Interviewer: The target is a BIG2 domain-containing protein from Streptomyces: MHDLCVRSGTTVNVVLEPRVKSPWPQPRSSNPMLALVTSSATDSRGVTRVTVRAARTGTVTVTWGSQSAPLFTLRLSVAAYPVQ

The starting binder is a nanobody, numbered sequentially rather than by an antibody scheme: EVQLVESGGGLVQPGGSLRLSCAASGFTFSESMMSWVRQAPGKGLEWVATISSSGSFTDYVDSVKGRFTISRDNAKKSLYLQMNSLRAEDTAVYYCAKVSPDEWPAPFAYRGQGTLVTVSS

Predicted starting complex, target first:
């Protein structure tokens, strides 16, 4: 699991290195209202690039693989902005 | 089965306006988040806007913010996109999409056939 804190209204870019045995599956957001996967594409070298729109404040996960056996989980803490 | 039918596209000059409509059936529209996505010639899908099931929250890609307005009418099972101040880079096939993060292998897999918007002088 990887944790990341971002401002609301931003786009997060995720770059995943090629997997040995199989391509990365499509990611899933636990709450699209907070973070929406807006693109997912794999280039000819097997590098997968995903964009996520962090829309609203809160905590959300983006998961590659099954819920019971995830390959990778990104935990996003979305904040409006810190005061100051 | 999920059915989404887009309409309202056409040819318009830069600075002009169009209103897109989408008729939805085969799912509980009032409980679904909805998006507009577009595909320019020779390009991939680009997310444009999203609206919550109640309509209380909207979000837009930065390039259309202030020019486009997403709206919905749950009683009519309809989604809309008001497009103002159109630019050449807005030329694309526009798709109405049901947001379904848990079920499908690709973003915006549930979408209609699209409606073509051409912005040209």
């Amino acid at each position: 699991m990887h944790d990341l804190c971002v401002r609301s209204g931003t786009t997060v870019n995720v770059v995943l290195e090629p997997r040995v045995k199989s391509p990365w599956p499509q990611p899933r957001s636990s709450n699209p209202m907070l973070a929406l996967v807006t693109s997912s594409a794999t280039d000819s070298r097997g590098v997968t690039r995903v964009t996520v729109r962090a829309a609203r404040t809160g905590t959300v996960t983006v998961t590659w693989g099954s819920q019971s056996a995830p390959l990778f989980t990104l935990r996003l803490s979305v904040a409006a902005y810190p005061v100051q | 089965e999920v059915q989404l039918v887009e309409s309202g596209g056409g040819l318009v000059q830069p600075g002009g306006s169009l209103r897109l409509s989408c008729a939805a059936s085969g799912f509980t529209f009032s409980e679904s988040m909805m998006s507009w996505v577009r595909q320019a010639p020779g390009k991939g899908l680009e997310w444009v806007a999203t609206i919550s099931s109640s309509g209380s929250f909207t979000d837009y890609v930065d390039s259309v913010k202030g020019r486009f307005t997403i709206s919905r009418d749950n009683a009519k099972k309809s989604l809309y996109l008001q497009m103002n101040s159109l630019r050449a880079e807005d030329t694309a096939v526009y798709y109405c999409a049901k947001v379904s993060p848990d079920e499908w292998p690709a973003p915006f897999a549930y979408r209609g056939q699209g409606t073509l918007v051409t912005v040209s002088s």

Where does it sit?

Designer: Across the target's strand residues Leu36, Thr38 to Ser40 and Arg53, and loop residues including Arg28 and Pro32. The binder's CDR2 and framework surround Arg53, while CDR3 spans Pro32 and the Leu36 strand. None of these binders has been made or tested, so structures and outcomes alike are predictions.

Interviewer: Each step is compared with the parent, the best design so far. First is P101A, at a CDR3 proline resting on target Pro32. Tighter or looser?

Designer: Neither; predicted affinity is about the same, so the parent stays. Ala101 still meets Pro32, and its backbone hydrogen-bonds to target Arg28. The proline ring seems dispensable.

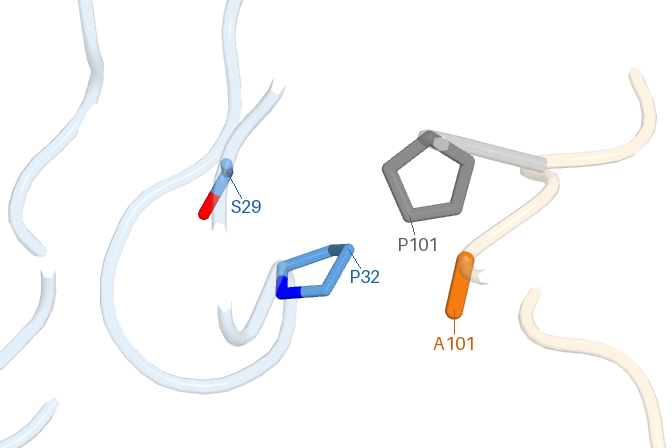
P101A beside Ser29 and Pro32, with the old side chain gray, the new one orange and target residues blue. The close-ups each come from a single predicted structure, whose polar contacts are dashed; a bond that most other predictions lack is treated as absent in the text.

Interviewer: Asp59 in CDR2 forms a salt bridge with target Arg53. Is D59S predicted to bind more strongly?

Designer: No, far more weakly, with no reliable pose. Serine is short and neutral, so losing the charge pairing is the likely cause.

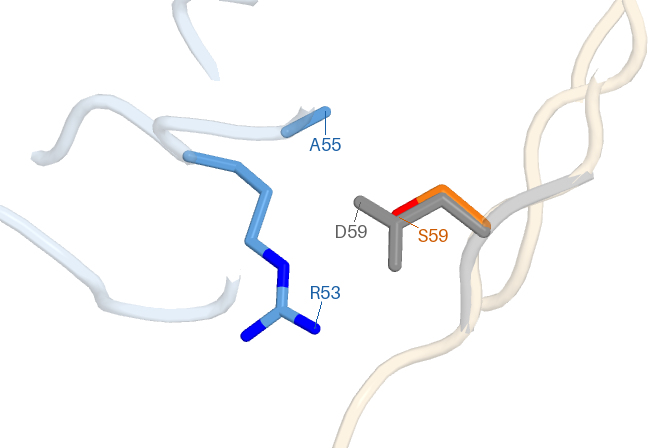
D59S overlaid on the parent's pose, with target Arg53 and Ala55.

Interviewer: Ala106 in CDR3 grazes target Gln26. Does A106S weaken or strengthen the association?

Designer: It weakens it greatly in the prediction, leaving no convincing placement. That faint contact doesn't explain why a hydroxyl costs so much.

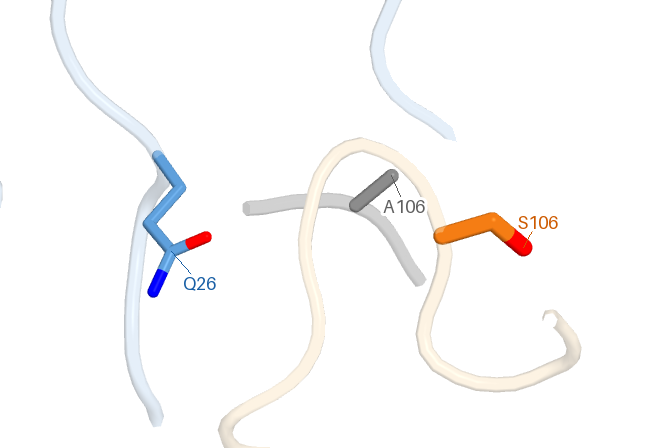
A106S with target Gln26.

Interviewer: Val99 in CDR3 lies against target Pro32. Should I worry about V99M?

Designer: Yes, binding is predicted to worsen. The pose becomes uncertain; perhaps methionine is too long for the space valine fills.

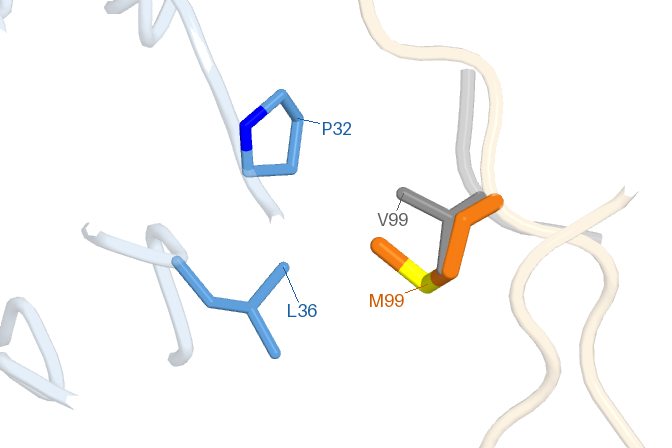
V99M with target Pro32 and Leu36.

Interviewer: Back to the binder's Pro101, on target Pro32. What would you anticipate from P101Q?

Designer: A predicted improvement, making this the parent. Gln101 keeps the Pro32 contact. Its amide may suit the target loop's exposed backbone, though no new bond appears here to explain the gain.

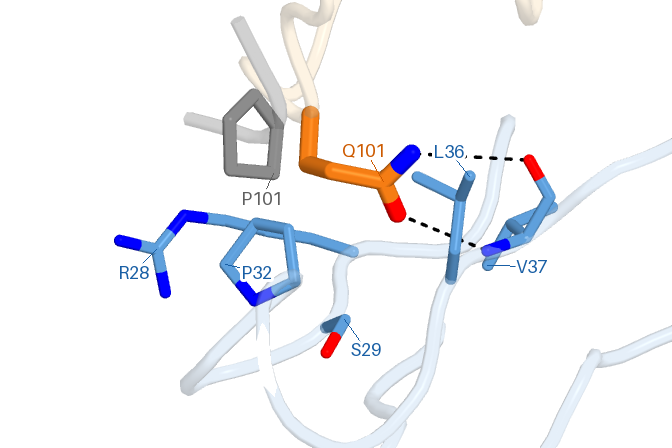
P101Q with target Arg28, Ser29 and Pro32.

Interviewer: The binder's Val99 now touches target Pro32 and Leu36. Is V99N tighter or looser?

Designer: Much looser, as modelled. Asn99 loses Pro32 and only brushes Leu36. A polar amide is probably a poor match for these nonpolar neighbours.

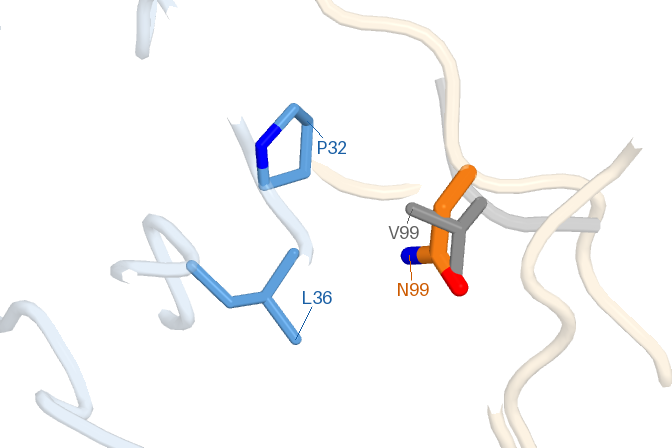
V99N with target Pro32 and Leu36.

Interviewer: Phe108 in CDR3 covers target Leu36 and Thr38. Does F108Y bind more strongly?

Designer: No, it is predicted to bind more weakly. Tyr108 keeps only Thr38. Binder Ala106 gains target Gln26, but binder Ser52 and Pro107 lose target Met33 and Ser39, respectively. The hydroxyl may nudge the ring off the leucine.

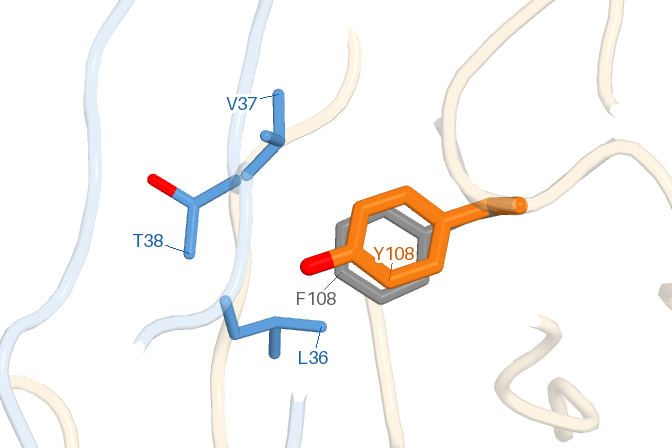
F108Y with target Leu36, Val37 and Thr38.

Interviewer: V99M returns, now alongside Gln101, replacing the valine on target Pro32 and Leu36. Does it weaken or strengthen binding?

Designer: It sharply weakens computed binding, and no dependable pose emerges. Taken with the asparagine result, this suggests the position needs something both compact and nonpolar.

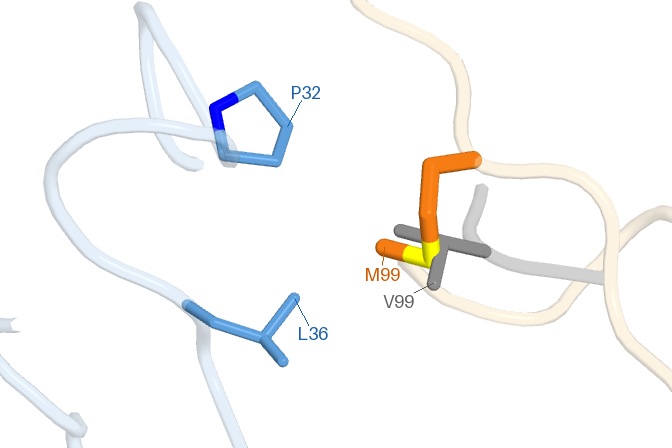
V99M in the Gln101 parent, with target Pro32 and Leu36.

Interviewer: Pro107 in CDR3 lies along target Thr38, Ser39 and Ser40. Should P107Y worry me?

Designer: Yes, binding is expected to decline. Tyr107 reaches target Leu36 and Val37 and hydrogen-bonds to the Ser29 backbone, while binder Trp104 gains Val37 and Ser40. However, binder Phe108 loses Leu36 and Ser52 loses target Met33. The new contacts apparently don't repay the displaced ones.

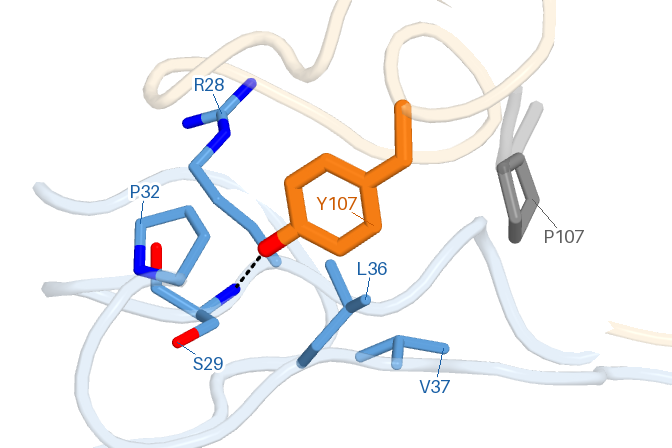
P107Y with target Ser29, Leu36 and Val37, the parent overlaid on the variant's pose.

Interviewer: In the parent, Trp104 in CDR3 has no consistent target contact. What do you expect from W104Y?

Designer: Better predicted binding, so it is carried forward. Tyr104 only skims target Gln26, which hardly accounts for the gain. A smaller ring might let the loop settle more easily.

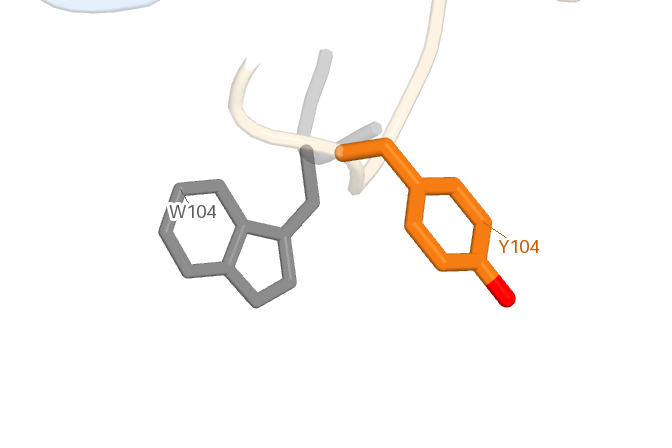
W104Y, with no target residue near enough to draw.

Interviewer: F108I replaces the binder's ring over target Leu36 and Thr38. Tighter or looser?

Designer: Far looser by prediction, without a trustworthy pose. Being hydrophobic seems insufficient: branched isoleucine probably cannot cover the strand as a flat phenyl ring does.

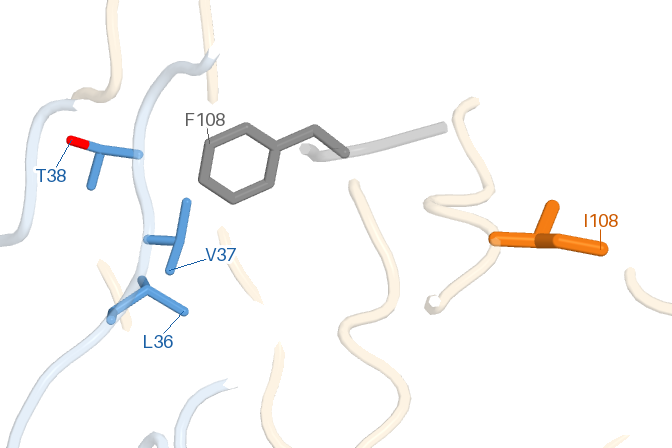
F108I overlaid on the parent's pose, with target Leu36, Val37 and Thr38.

Interviewer: In this parent, Gln101 touches target Ser29 and Pro32 and hydrogen-bonds to the Ser29 backbone. Is Q101M predicted to bind more strongly?

Designer: No, far more weakly. The binder adopts a different pose, with Met101 against target Arg53. Methionine is similar in size but lacks the amide, which suggests the hydrogen bond matters.

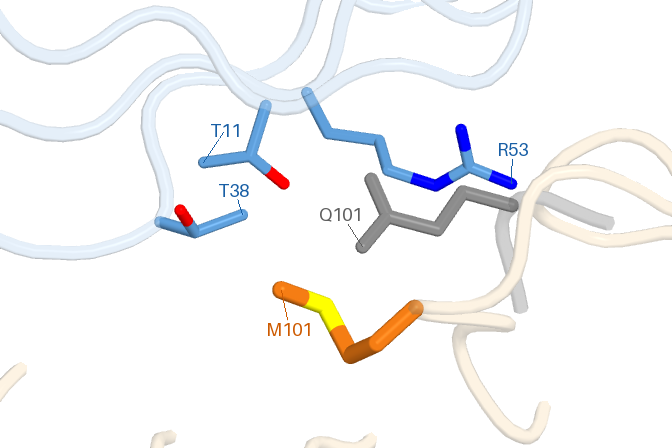
Q101M with target Thr11, Thr38 and Arg53, the parent overlaid on the variant's pose.

Interviewer: Q101G removes that same side chain from target Ser29 and Pro32. Does it weaken or strengthen the association?

Designer: It weakens the modelled association severely, and the placement is unresolved. Glycine offers neither the amide nor its packing, and may also make CDR3 too flexible.

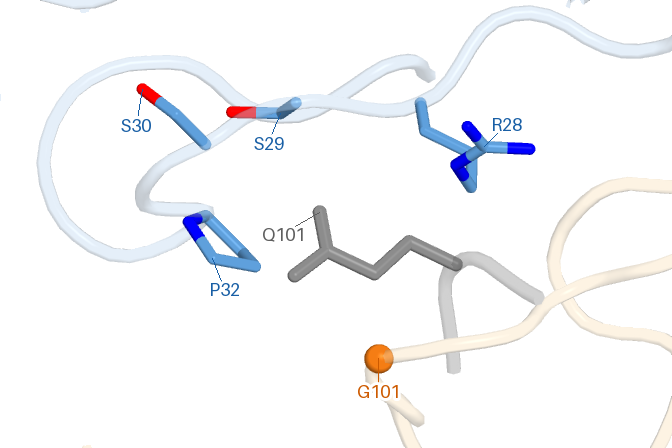
Q101G overlaid on the parent's pose, with target Arg28, Ser29, Ser30 and Pro32.

Interviewer: Q101F swaps the glutamine at target Ser29 and Pro32 for an aromatic ring. Should I be concerned?

Designer: Yes, predicted binding is far worse. The pose changes, with Phe101 against target Thr38 and Arg53 and its backbone hydrogen-bonded to Arg53. The original spot probably suits a slender polar group better than a bulky ring.

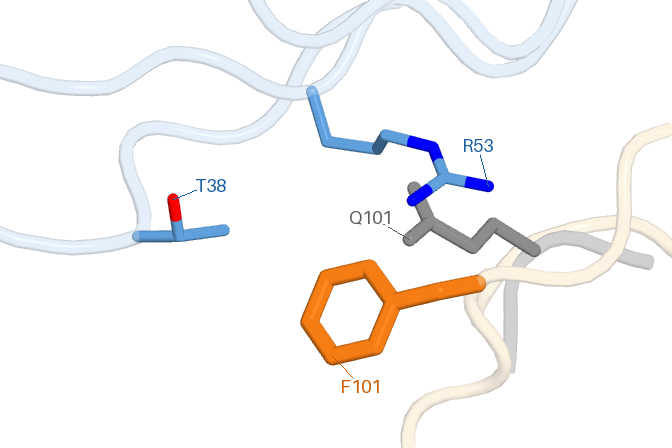
Q101F with target Thr38 and Arg53, the parent overlaid on the variant's pose.

Interviewer: Pro105 in CDR3 just reaches target Gln26. What would you anticipate from P105L?

Designer: An improvement in computed binding, and it becomes the parent. Leu105 touches Gln26 just as lightly, but binder Glu103 gains a backbone-to-backbone hydrogen bond with it. Binder Asp62 also recovers the salt bridge to target Arg53 seen in the starting design. Removing proline's constraint may let the neighbouring backbone align with the target.

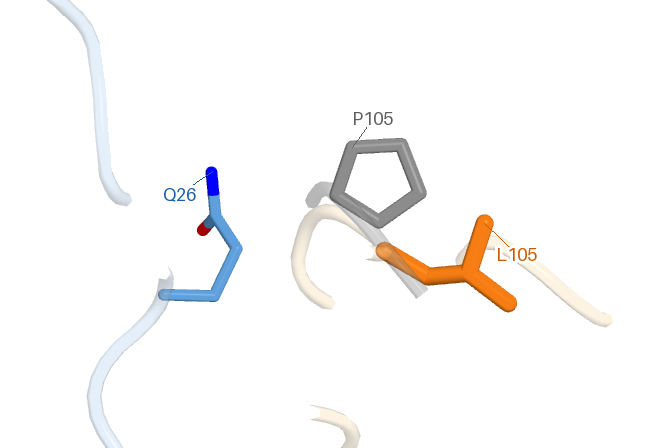
P105L with target Gln26.

Interviewer: The binder's Pro107 now runs along target Val37 through Ser40. Is P107H tighter or looser?

Designer: Much looser, according to the prediction. His107 touches target Pro27 and Val37 and hydrogen-bonds to the Pro27 backbone. Target Leu36 gains binder Trp47 but loses Phe108. As with tyrosine, a larger ring here seems to disturb its neighbour's packing.

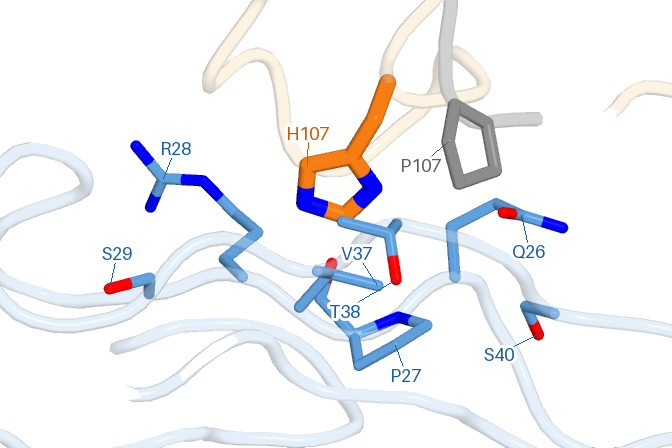
P107H with target Pro27, Val37, Thr38 and Ser40.

Interviewer: Which design ranks best overall?

Designer: P101Q/W104Y/P105L, predicted to bind far better than the start, with a confidently modelled interface: EVQLVESGGGLVQPGGSLRLSCAASGFTFSESMMSWVRQAPGKGLEWVATISSSGSFTDYVDSVKGRFTISRDNAKKSLYLQMNSLRAEDTAVYYCAKVSQDEYLAPFAYRGQGTLVTVSS

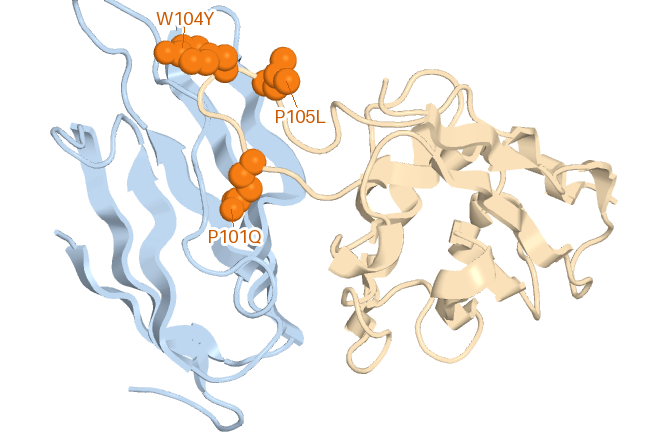
The final complex, target pale blue and binder pale orange, with the P101Q/W104Y/P105L side chains as orange spheres.

Interviewer: So what does this target want from a binder?

Designer: The predictions favor an acidic residue at binder position 59 facing target Arg53, accompanied by Asp62. Over the target's Pro32 and the Leu36 strand, they favor closely fitting nonpolar side chains: compact Val99, small rigid Pro107 and flat Phe108. At binder position 101 they favor glutamine, whose amide can reach the target's Ser29 backbone. Tyr104 and Leu105 help with little direct contact, possibly by shaping CDR3.

They argue against serine at 59 or 106, long or polar residues at 99, and glycine or large hydrophobic groups at 101. Aromatic rings at 107 and either tyrosine or isoleucine at 108 also fare badly. An extra hydrogen bond appears to be a poor trade when it pulls the binder's Phe108 off the target's Leu36.